Researcher: The target is an ArsR family transcriptional regulator from Haloterrigena.
Target sequence: MKAIRNRLFDALSSGQRRRILFTLLEREDLVNIDSPPDGVEDRHGAAVDRRHVHLPKLVDYGFIEWDRQANAVTRGSQFAEIEPMLRVVADNRELLPVTLE
Starting binder sequence: SVKELIEEILREAAEKSYVNFFDPDAVISYVYRKAREILGGEEDEEEIERELEELRRKYRLVMRKLEKLLEEIEEEEEN

The two are predicted to dock like this:
């Protein structure tokens, strides 16, 4: 069982996982998770990585809930615990290596 | 500019997971090395050092905030 600091570090180490978590700061859910976000082009194989690597890891850490039938993701039971830390990172995205913009 | 180059180096490192971005010393060392490789000139050295010094200062402030929030989570477990 990993400490929340280690789970947060690992979750934020991937651009796809960062995009998911930071979008959830603004929205209660993220739908059409099999498709790339608006205005962003999916690389070949990105959707496969998202389903088989990124989403399962975030579910396992408790940061998201993934409804495969609805093709949607919502905040998990541990999201409230990391939300303040995600906000600090988002407010400093121009200066931190953990954000994509 | 050197600032724009540093920002691009950081973006790629984060996207590709080249460094532990919760380790400020590792991030600064990586960016310095990559910036030197790309620019190559001694006159750029001072500008690189100045930009990295500012980056390190801001990075430490953010890390201190994160560490404080983590401590608060541990305190809430008592309640």
């Amino acid at each position: 069982m990993k400490a929340i600091r280690n789970r947060l570090f690992d979750a934020l180490s991937s651009g796809q996982r960062r995009r998911i978590l930071f979008t959830l700061l603004e929205r209660e859910d993220l739908v059409n998770i099999d498709s790339p976000p608006d205005g962003v082009e999916d690389r070949h194989g990105a959707a496969v990585d998202r389903r088989h690597v990124h989403l399962p890891k975030l579910v396992d850490y408790g940061f998201i809930e993934w409804d495969r039938q609805a093709n949607a993701v919502t905040r998990g039971s541990q999201f409230a615990e990391i939300e303040p830390m995600l906000r600090v990172v988002a407010d400093n995205r121009e200066l931190l290596p953990v954000t994509l913009e | 500019s050197v600032k724009e180059l540093i920002e691009e180096i950081l973006r790629e490192a984060a996207e590709k997971s080249y460094v532990n971005f919760f380790d400020p010393d590792a991030v600064i060392s990586y960016v310095y090395r990559k910036a030197r490789e790309i620019l190559g000139g001694e006159e750029d050295e001072e500008e690189i050092e100045r930009e990295l010094e500012e980056l390190r200062r801001k990075y430490r402030l953010v890390m201190r905030k994160l560490e404080k929030l983590l401590e608060e989570i541990e305190e809430e477990e008592e309640n």
The verdicts we discuss come from computed interface scores, and the structures are models too; no affinity has been measured. The first step is L70F, in the binder's helix 3. What does it do?

Modeller: Predicted affinity increases, and L70F becomes the incumbent. In the starting model, the binder's L70 rests against R5 and M85 of the target. F70 keeps both and also reaches L8 and F9. A larger, aromatic side chain probably covers more of this mostly greasy patch. Nearby, the binder's E67 also forms a salt bridge with the target's R5.

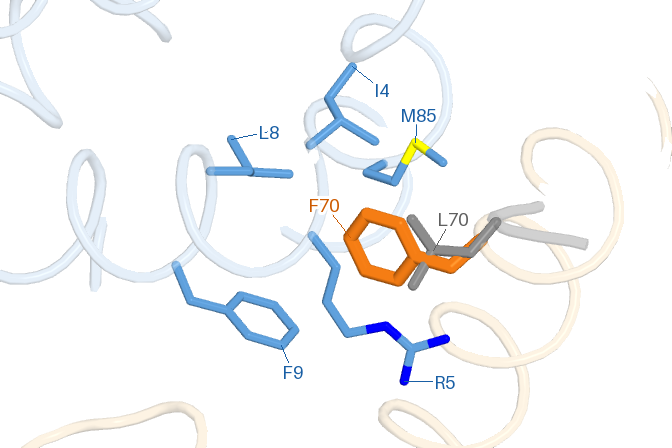
Close-up of L70F, with the old side chain in gray, the new one in orange and target residues I4, R5, L8, F9 and M85 in blue. Each close-up shows one of several predicted models, with close polar atoms joined by dashes; a bond that most other predictions lack is treated as absent in the text.

Researcher: The next step takes position 70 further, to tryptophan, and changes helix 1 as well: E15F/F70W. How does the pair fare?

Modeller: Predicted affinity decreases, so the incumbent stays. Before the change, the binder's E15 only grazes R18 and R19 of the target, while F70 sits against R5, L8, F9 and M85. With both mutations, the model can't settle on a reliable placement for either new side chain. That leaves no contacts from which to explain the drop, and the pair can't tell us which mutation is responsible.

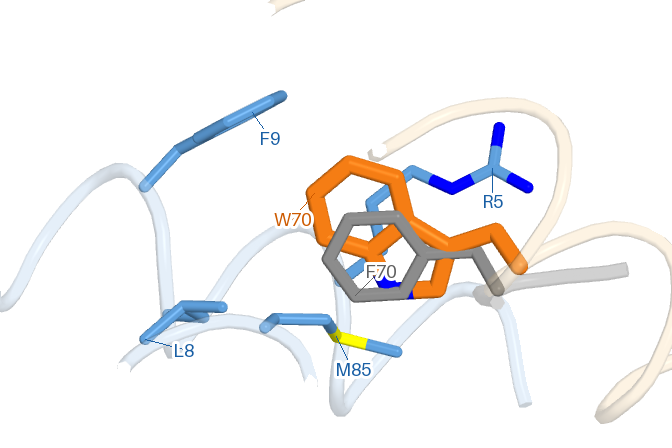
Close-up of F70W, with target residues R5, L8, F9 and M85.

Researcher: Now a loop residue, N20P. Asparagine is polar and flexible, proline rigid. Does the swap matter?

Modeller: Computed binding is essentially unchanged, and N20P isn't carried forward. Neither N20 nor P20 keeps a lasting contact with the target. The simplest inference is that a side chain pointing at nothing on the target has little to lose there. Proline's rigidity could still affect the loop itself, but this comparison shows no clear gain or cost.

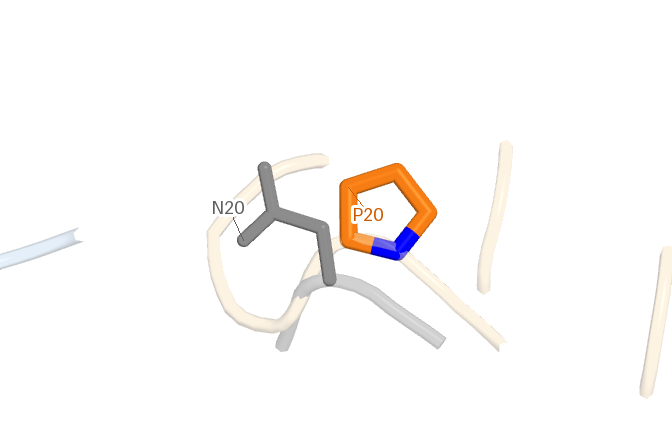
Close-up of N20P, where no target residue is close enough to be drawn.

Researcher: Back to position 70, this time with a negative charge: F70E. It would sit near the target's R5, but also near its hydrophobic residues. Which counts for more?

Modeller: Neither, on balance: predicted affinity stays about level, and F70 remains in the incumbent. E70 gives up F70's contacts with L8, F9 and M85. In return it forms a salt bridge with the target's R5 and touches M1. The opposite charges plausibly make up for the lost hydrophobic contact. Other contacts shift too: the binder's L55 and Y59 gain P97, while A14 loses it.

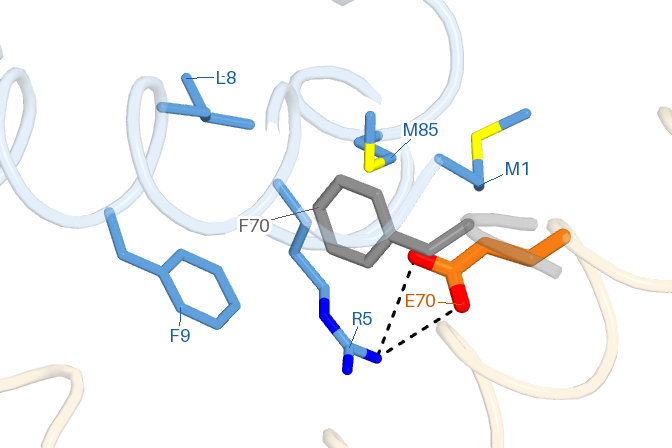
Close-up of F70E, with target residues M1, R5, L8, F9 and M85.

Researcher: The next step joins two mutations on different helices. A14G trims helix 1 where it meets the target, and L55F enlarges a side chain on helix 3. What happens?

Modeller: Predicted affinity rises by a large margin, and A14G/L55F becomes the incumbent. G14 keeps its backbone hydrogen bond to the target's R18 but loses the alanine side chain's contact with P97. F55 now packs against L95, which L55 hardly reached. Alongside these, the binder's L10 gains L95 and L96, and E15 gains a backbone hydrogen bond to T99. The smaller residue may let helix 1 sit closer and the larger one may fill space beside L95, but the two were never separated, so neither can claim the gain.

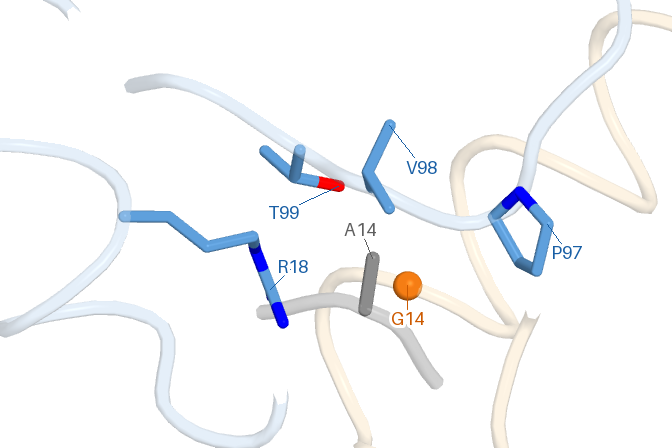
Close-up of A14G, with target residues R18, P97, V98 and T99.

Researcher: With that background in place, F70R puts a positive charge at position 70. Does a long, charged side chain work there?

Modeller: Computed binding falls sharply, and the mutation is dropped. F70 now touches I4, R5, L8, F9 and M85 of the target. R70 keeps only R5, and that is a residue of the same charge. Repulsion between the two arginines, added to the lost hydrophobic contact, is a likely reason. It also fits the glutamate result, where the charge was opposite and the prediction held level.

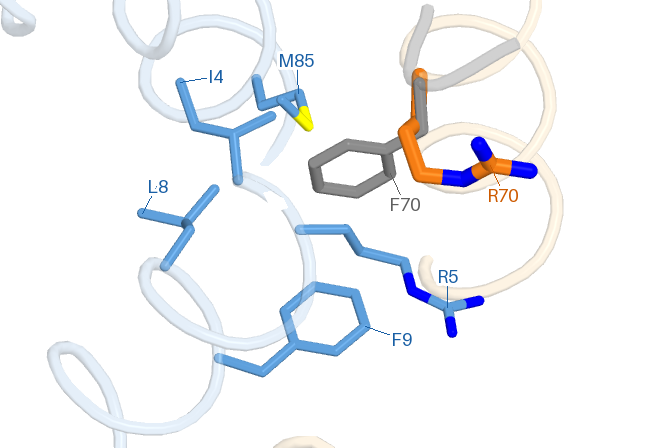
Close-up of F70R, with target residues I4, R5, L8, F9 and M85.

Researcher: Next is F21M/L69Y. The first replaces an aromatic loop residue with a flexible hydrophobic one; the second puts a larger, partly polar ring on helix 3. Is the pair an improvement?

Modeller: No, predicted affinity is lower, and the incumbent stands. M21 keeps L12, V89, P97 and V98 of the target and adds L96, but gives up F9. Y69 touches the same P84 and M85 as L69 did. Elsewhere, the binder's L10 loses L96, while E77 picks up a salt bridge with the target's R7. The contacts are largely preserved, so they don't clearly explain the decline, nor can it be assigned to one mutation.

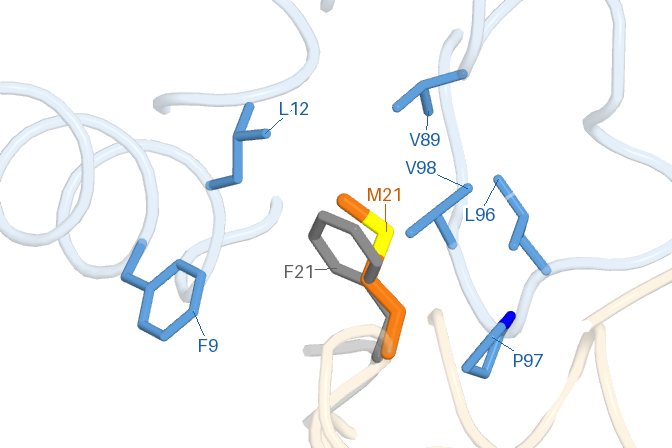
Close-up of F21M, with target residues F9, L12, V89, L96, P97 and V98.

Researcher: K65Q removes a positive charge from helix 3, near the target's V88. What does the model say?

Modeller: Predicted affinity drops, so K65 stays. Oddly, Q65 makes a firmer contact with V88 than K65, which only skims it. Meanwhile the binder's L10 loses L96 and F21 loses F9, although F22 gains L12. The local contact therefore doesn't account for the result. It's a useful warning that one added contact need not mean a better predicted interface.

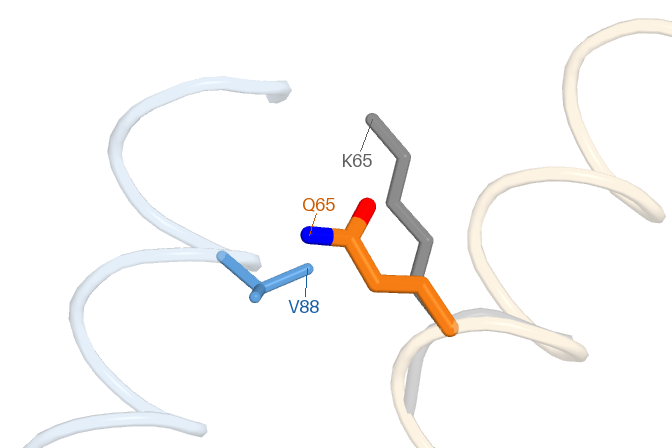
Close-up of K65Q, with target residue V88.

Researcher: K58L is also on helix 3, beside the target's L95. Does swapping a charged side chain for a hydrophobic one help against a leucine?

Modeller: It makes no real difference to predicted affinity, and K58 is retained. Both K58 and L58 pack against L95. Lysine has a long hydrocarbon stretch before its charge, so it can probably cover a leucine about as well as leucine itself does.

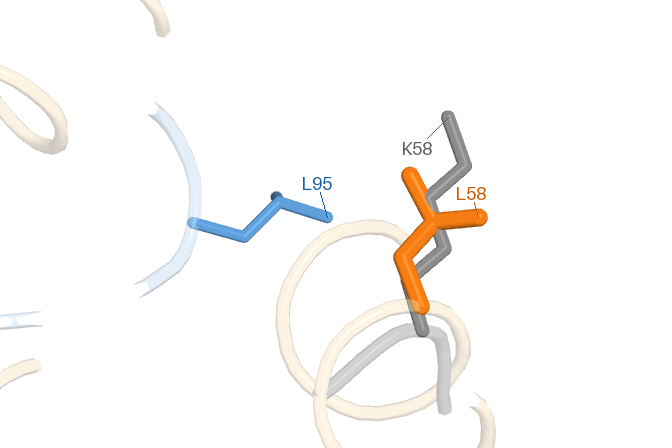
Close-up of K58L, with target residue L95.

Researcher: A13W places the largest natural side chain on helix 1, where alanine lies just within reach of the target's P97. Does the extra surface pay?

Modeller: Computed binding goes down steeply, and the mutation is rejected. W13 does gain a proper contact with P97. But the binder's L10 loses both L95 and L96, and E15 loses its backbone hydrogen bond to T99. The likely reason is size: a bulky ring here seems to disturb the neighbouring contacts of helix 1, costing more than it brings.

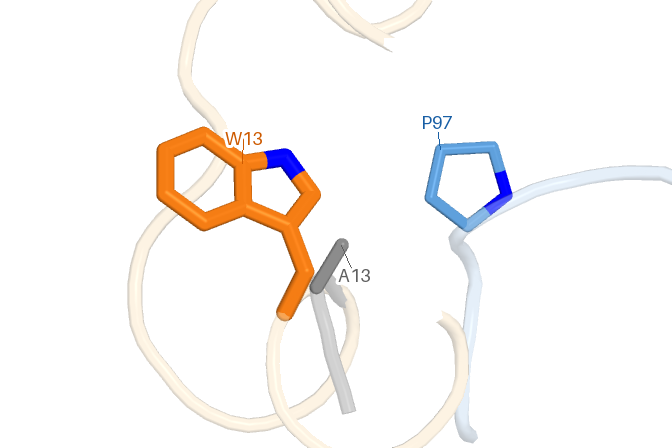
Close-up of A13W, with target residue P97.

Researcher: L10Y/F70M changes two hydrophobic contact residues at once, one on helix 1 and one on helix 3. Can tyrosine and methionine stand in for them?

Modeller: Not according to the model: predicted affinity is far lower, and neither mutation is kept. L10 touches L95, L96 and P97 of the target, whereas Y10 keeps only P97. F70 touches I4, R5, L8, F9 and M85, whereas M70 keeps only R5 and M85. The E15 backbone hydrogen bond to T99 disappears as well. Reduced hydrophobic contact at both sites is a reasonable explanation, though their separate shares are unknown.

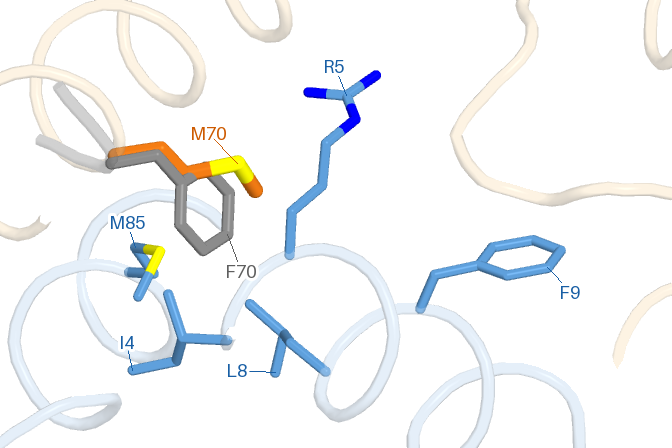
Close-up of F70M, with target residues I4, R5, L8, F9 and M85.

Researcher: S17D adds a negative charge to the loop after helix 1. S17 has no lasting contact with the target in the incumbent. Does the charge find a partner?

Modeller: It does, and predicted affinity is higher, so S17D joins the incumbent. D17 forms a salt bridge with the target's R18. That pairing of opposite charges is the probable source of the gain. The binder's Y59 also gains P97, while F55 loses its contact with L95, so the improvement comes despite some loss on helix 3.

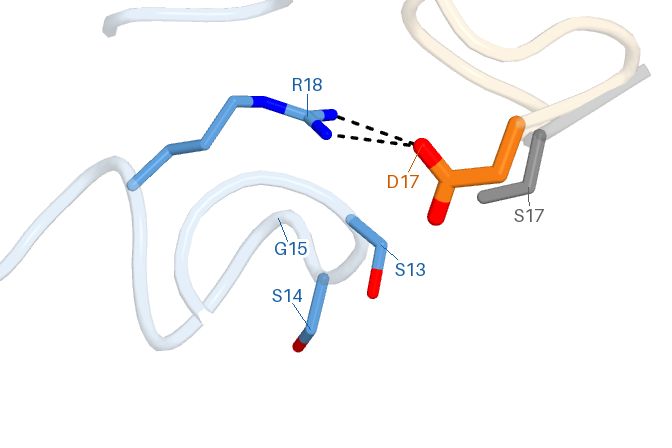
Close-up of S17D, with target residues S13, S14, G15 and R18.

Researcher: F21N returns to the loop phenylalanine, swapping it for a small polar residue. F21 currently touches L12, V89, P97 and V98 of the target. Could a hydrogen bond replace some of that?

Modeller: One does form, but computed binding still goes down, and F21 stays. The N21 side chain hydrogen-bonds to the backbone of P97 and remains against P97 and V98. It loses L12 and V89. A polar side chain is probably a poor match for these hydrophobic surroundings, and the new hydrogen bond doesn't appear to make up for that.

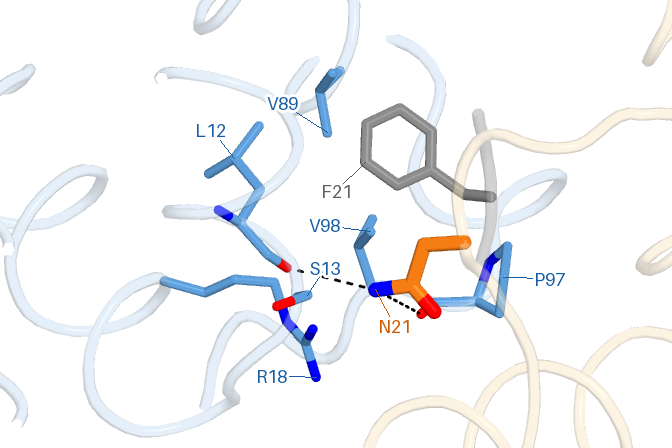
Close-up of F21N, with target residues L12, S13, R18, V89, P97 and V98.

Researcher: L69V is a subtle change on helix 3: still hydrophobic, just shorter. Is leucine's extra length important?

Modeller: Apparently so, since predicted affinity falls a long way and L69 is kept. L69 touches both P84 and M85 of the target, while V69 keeps only M85. The shorter side chain likely fills this spot less well. Contacts also move elsewhere: the binder's L10 loses L95 and V19 loses P97, while F22 gains L12 and V89.

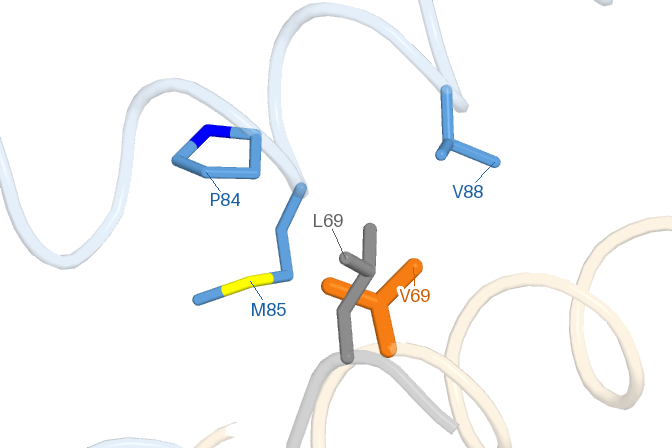
Close-up of L69V, with target residues P84, M85 and V88.

Researcher: The next step is E7Q/N20P. E7, on helix 1, sits near the target's E94, and glutamine would remove its charge. N20P is back, now on a different background. Do they help together?

Modeller: Yes, predicted affinity increases, and the pair becomes the incumbent. E7 faces a like charge in E94; neutral Q7 merely brushes that residue. Relief of repulsion is a plausible reason. P20 has no lasting target contact, and N20P alone was neutral earlier, which points towards E7Q without proving it, because the background has changed. The gain comes even though the binder's V62 loses L96 and L66 loses V89.

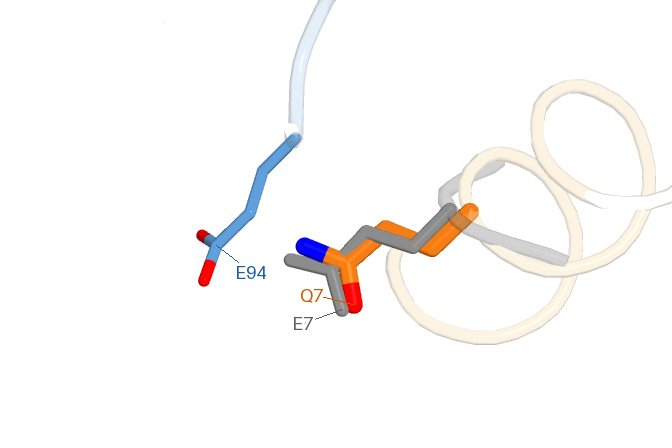
Close-up of E7Q, with target residue E94.

Researcher: K58Q revisits the residue beside L95, this time with a neutral polar side chain. Does losing the charge matter?

Modeller: Predicted affinity barely moves, and K58 stays. Q58 still packs against the target's L95, just as K58 and L58 do. Lysine, leucine and glutamine all score alike here, so the charge seems to matter little as long as that contact survives.

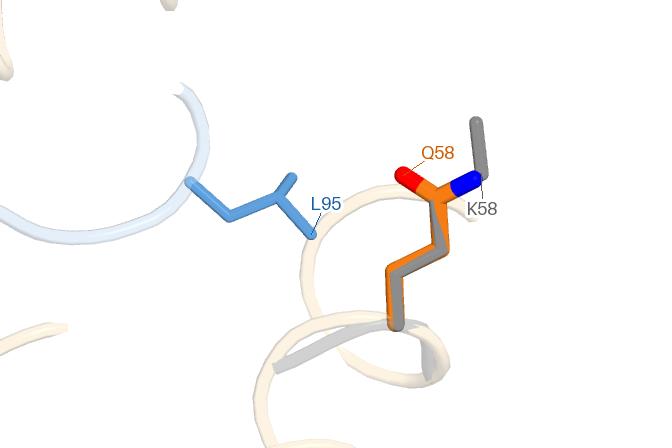
Close-up of K58Q, with target residue L95.

Researcher: F21P/R64E pairs a rigid, compact residue in the loop with a charge reversal on helix 3. What is the outcome?

Modeller: It is roughly a tie in predicted affinity, so the incumbent is unchanged. P21 keeps P97 and V98 of the target and gains S13, but loses F9, L12 and V89. Residue 64 has no lasting target contact in either form. The D17 side chain gains a hydrogen bond to the backbone of G15, which may offset part of the loss. Since the mutations came together, this doesn't show that proline alone is harmless.

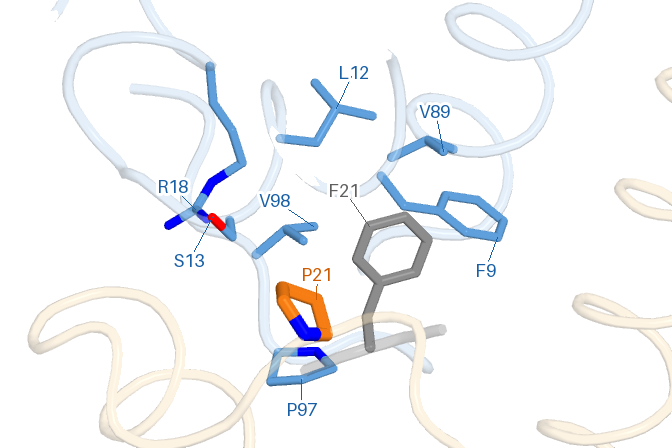
Close-up of F21P, with target residues F9, L12, S13, R18, V89, P97 and V98.

Researcher: E71S replaces a charged residue on helix 3 with a small polar one. E71 has no lasting contact with the target. Any effect?

Modeller: None to speak of: predicted affinity is about the same, and E71 is retained. S71 comes only marginally within reach of the target's R5. With so little contact before or after, a flat result is unsurprising.

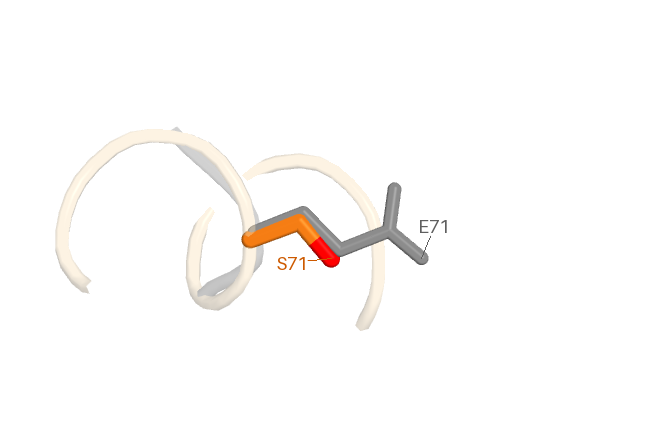
Close-up of E71S, where no target residue is close enough to be drawn.

Researcher: F70W tests tryptophan at position 70 by itself. Can the larger aromatic ring do phenylalanine's job?

Modeller: The model says no: predicted affinity is much lower, and F70 stays. W70 touches the same R5, L8, F9 and M85 as F70, so the list of contacts doesn't explain the fall. The binder's I73 does lose E81. Tryptophan's greater bulk may fit this pocket less comfortably, but that is only an inference.

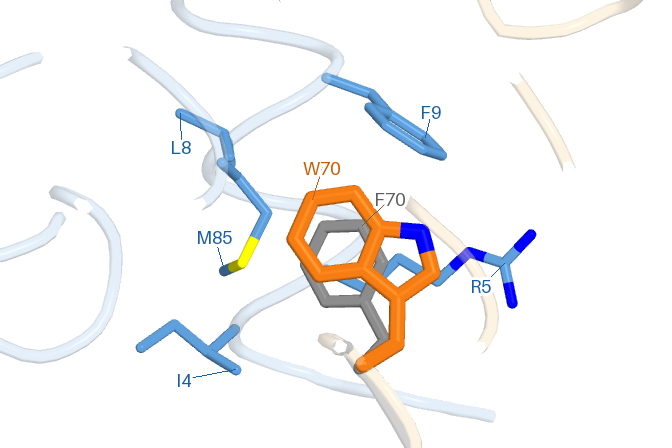
Close-up of F70W, with target residues I4, R5, L8, F9 and M85.

Researcher: Which design comes out on top overall?

Modeller: The one from the E7Q/N20P step. It carries E7Q, A14G, S17D, N20P, L55F and L70F, and its predicted affinity is far higher than the starting design's.
Best design sequence: SVKELIQEILREAGEKDYVPFFDPDAVISYVYRKAREILGGEEDEEEIERELEEFRRKYRLVMRKLEKLFEEIEEEEEN

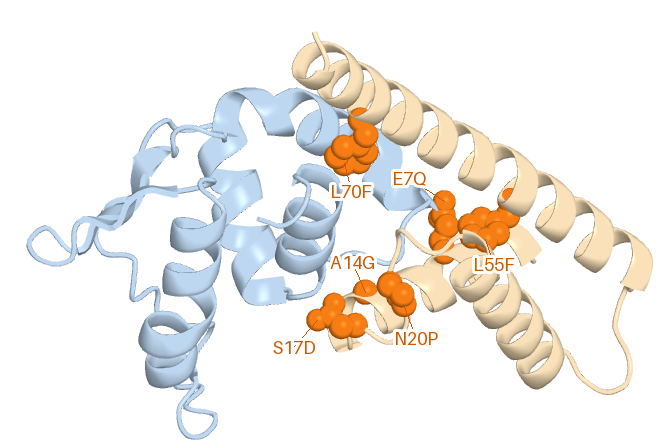
The whole final complex, with the target in pale blue, the binder in pale orange and the side chains that differ from the start shown as orange spheres.

Researcher: What, then, does this target want from a binder?

Modeller: The predictions favor a hydrophobic core with a few well-placed charges. At position 70, phenylalanine suits the patch formed by the target's R5, L8, F9 and M85. Leucine scores lower, tryptophan and arginine much lower, and glutamate holds level, seemingly through R5. Methionine was tried only alongside L10Y. At position 69, keep leucine against P84 and M85, since valine is too short; tyrosine's part in its losing pair is unresolved.

Around the target's L95 to V98, the predictions favor leucine at 10 and a hydrophobic residue at 21. Phenylalanine is the safest choice at 21: asparagine scores lower, and methionine and proline were tested only in pairs. Position 58 is forgiving. Glycine at 14 and phenylalanine at 55 are worth keeping together, because their large gain was never divided.

For charge, put a negative side chain at 17 to meet the target's R18, and avoid a positive one at 70, near R5. Avoiding a negative charge at 7, near E94, is sensible but less certain, because E7Q came with N20P. Keep position 13 small, and keep lysine at 65, though the contacts don't reveal why it matters. Above all, don't judge a mutation by its own new contacts alone: W13 and Q65 both gain contact with the target and still lose predicted affinity.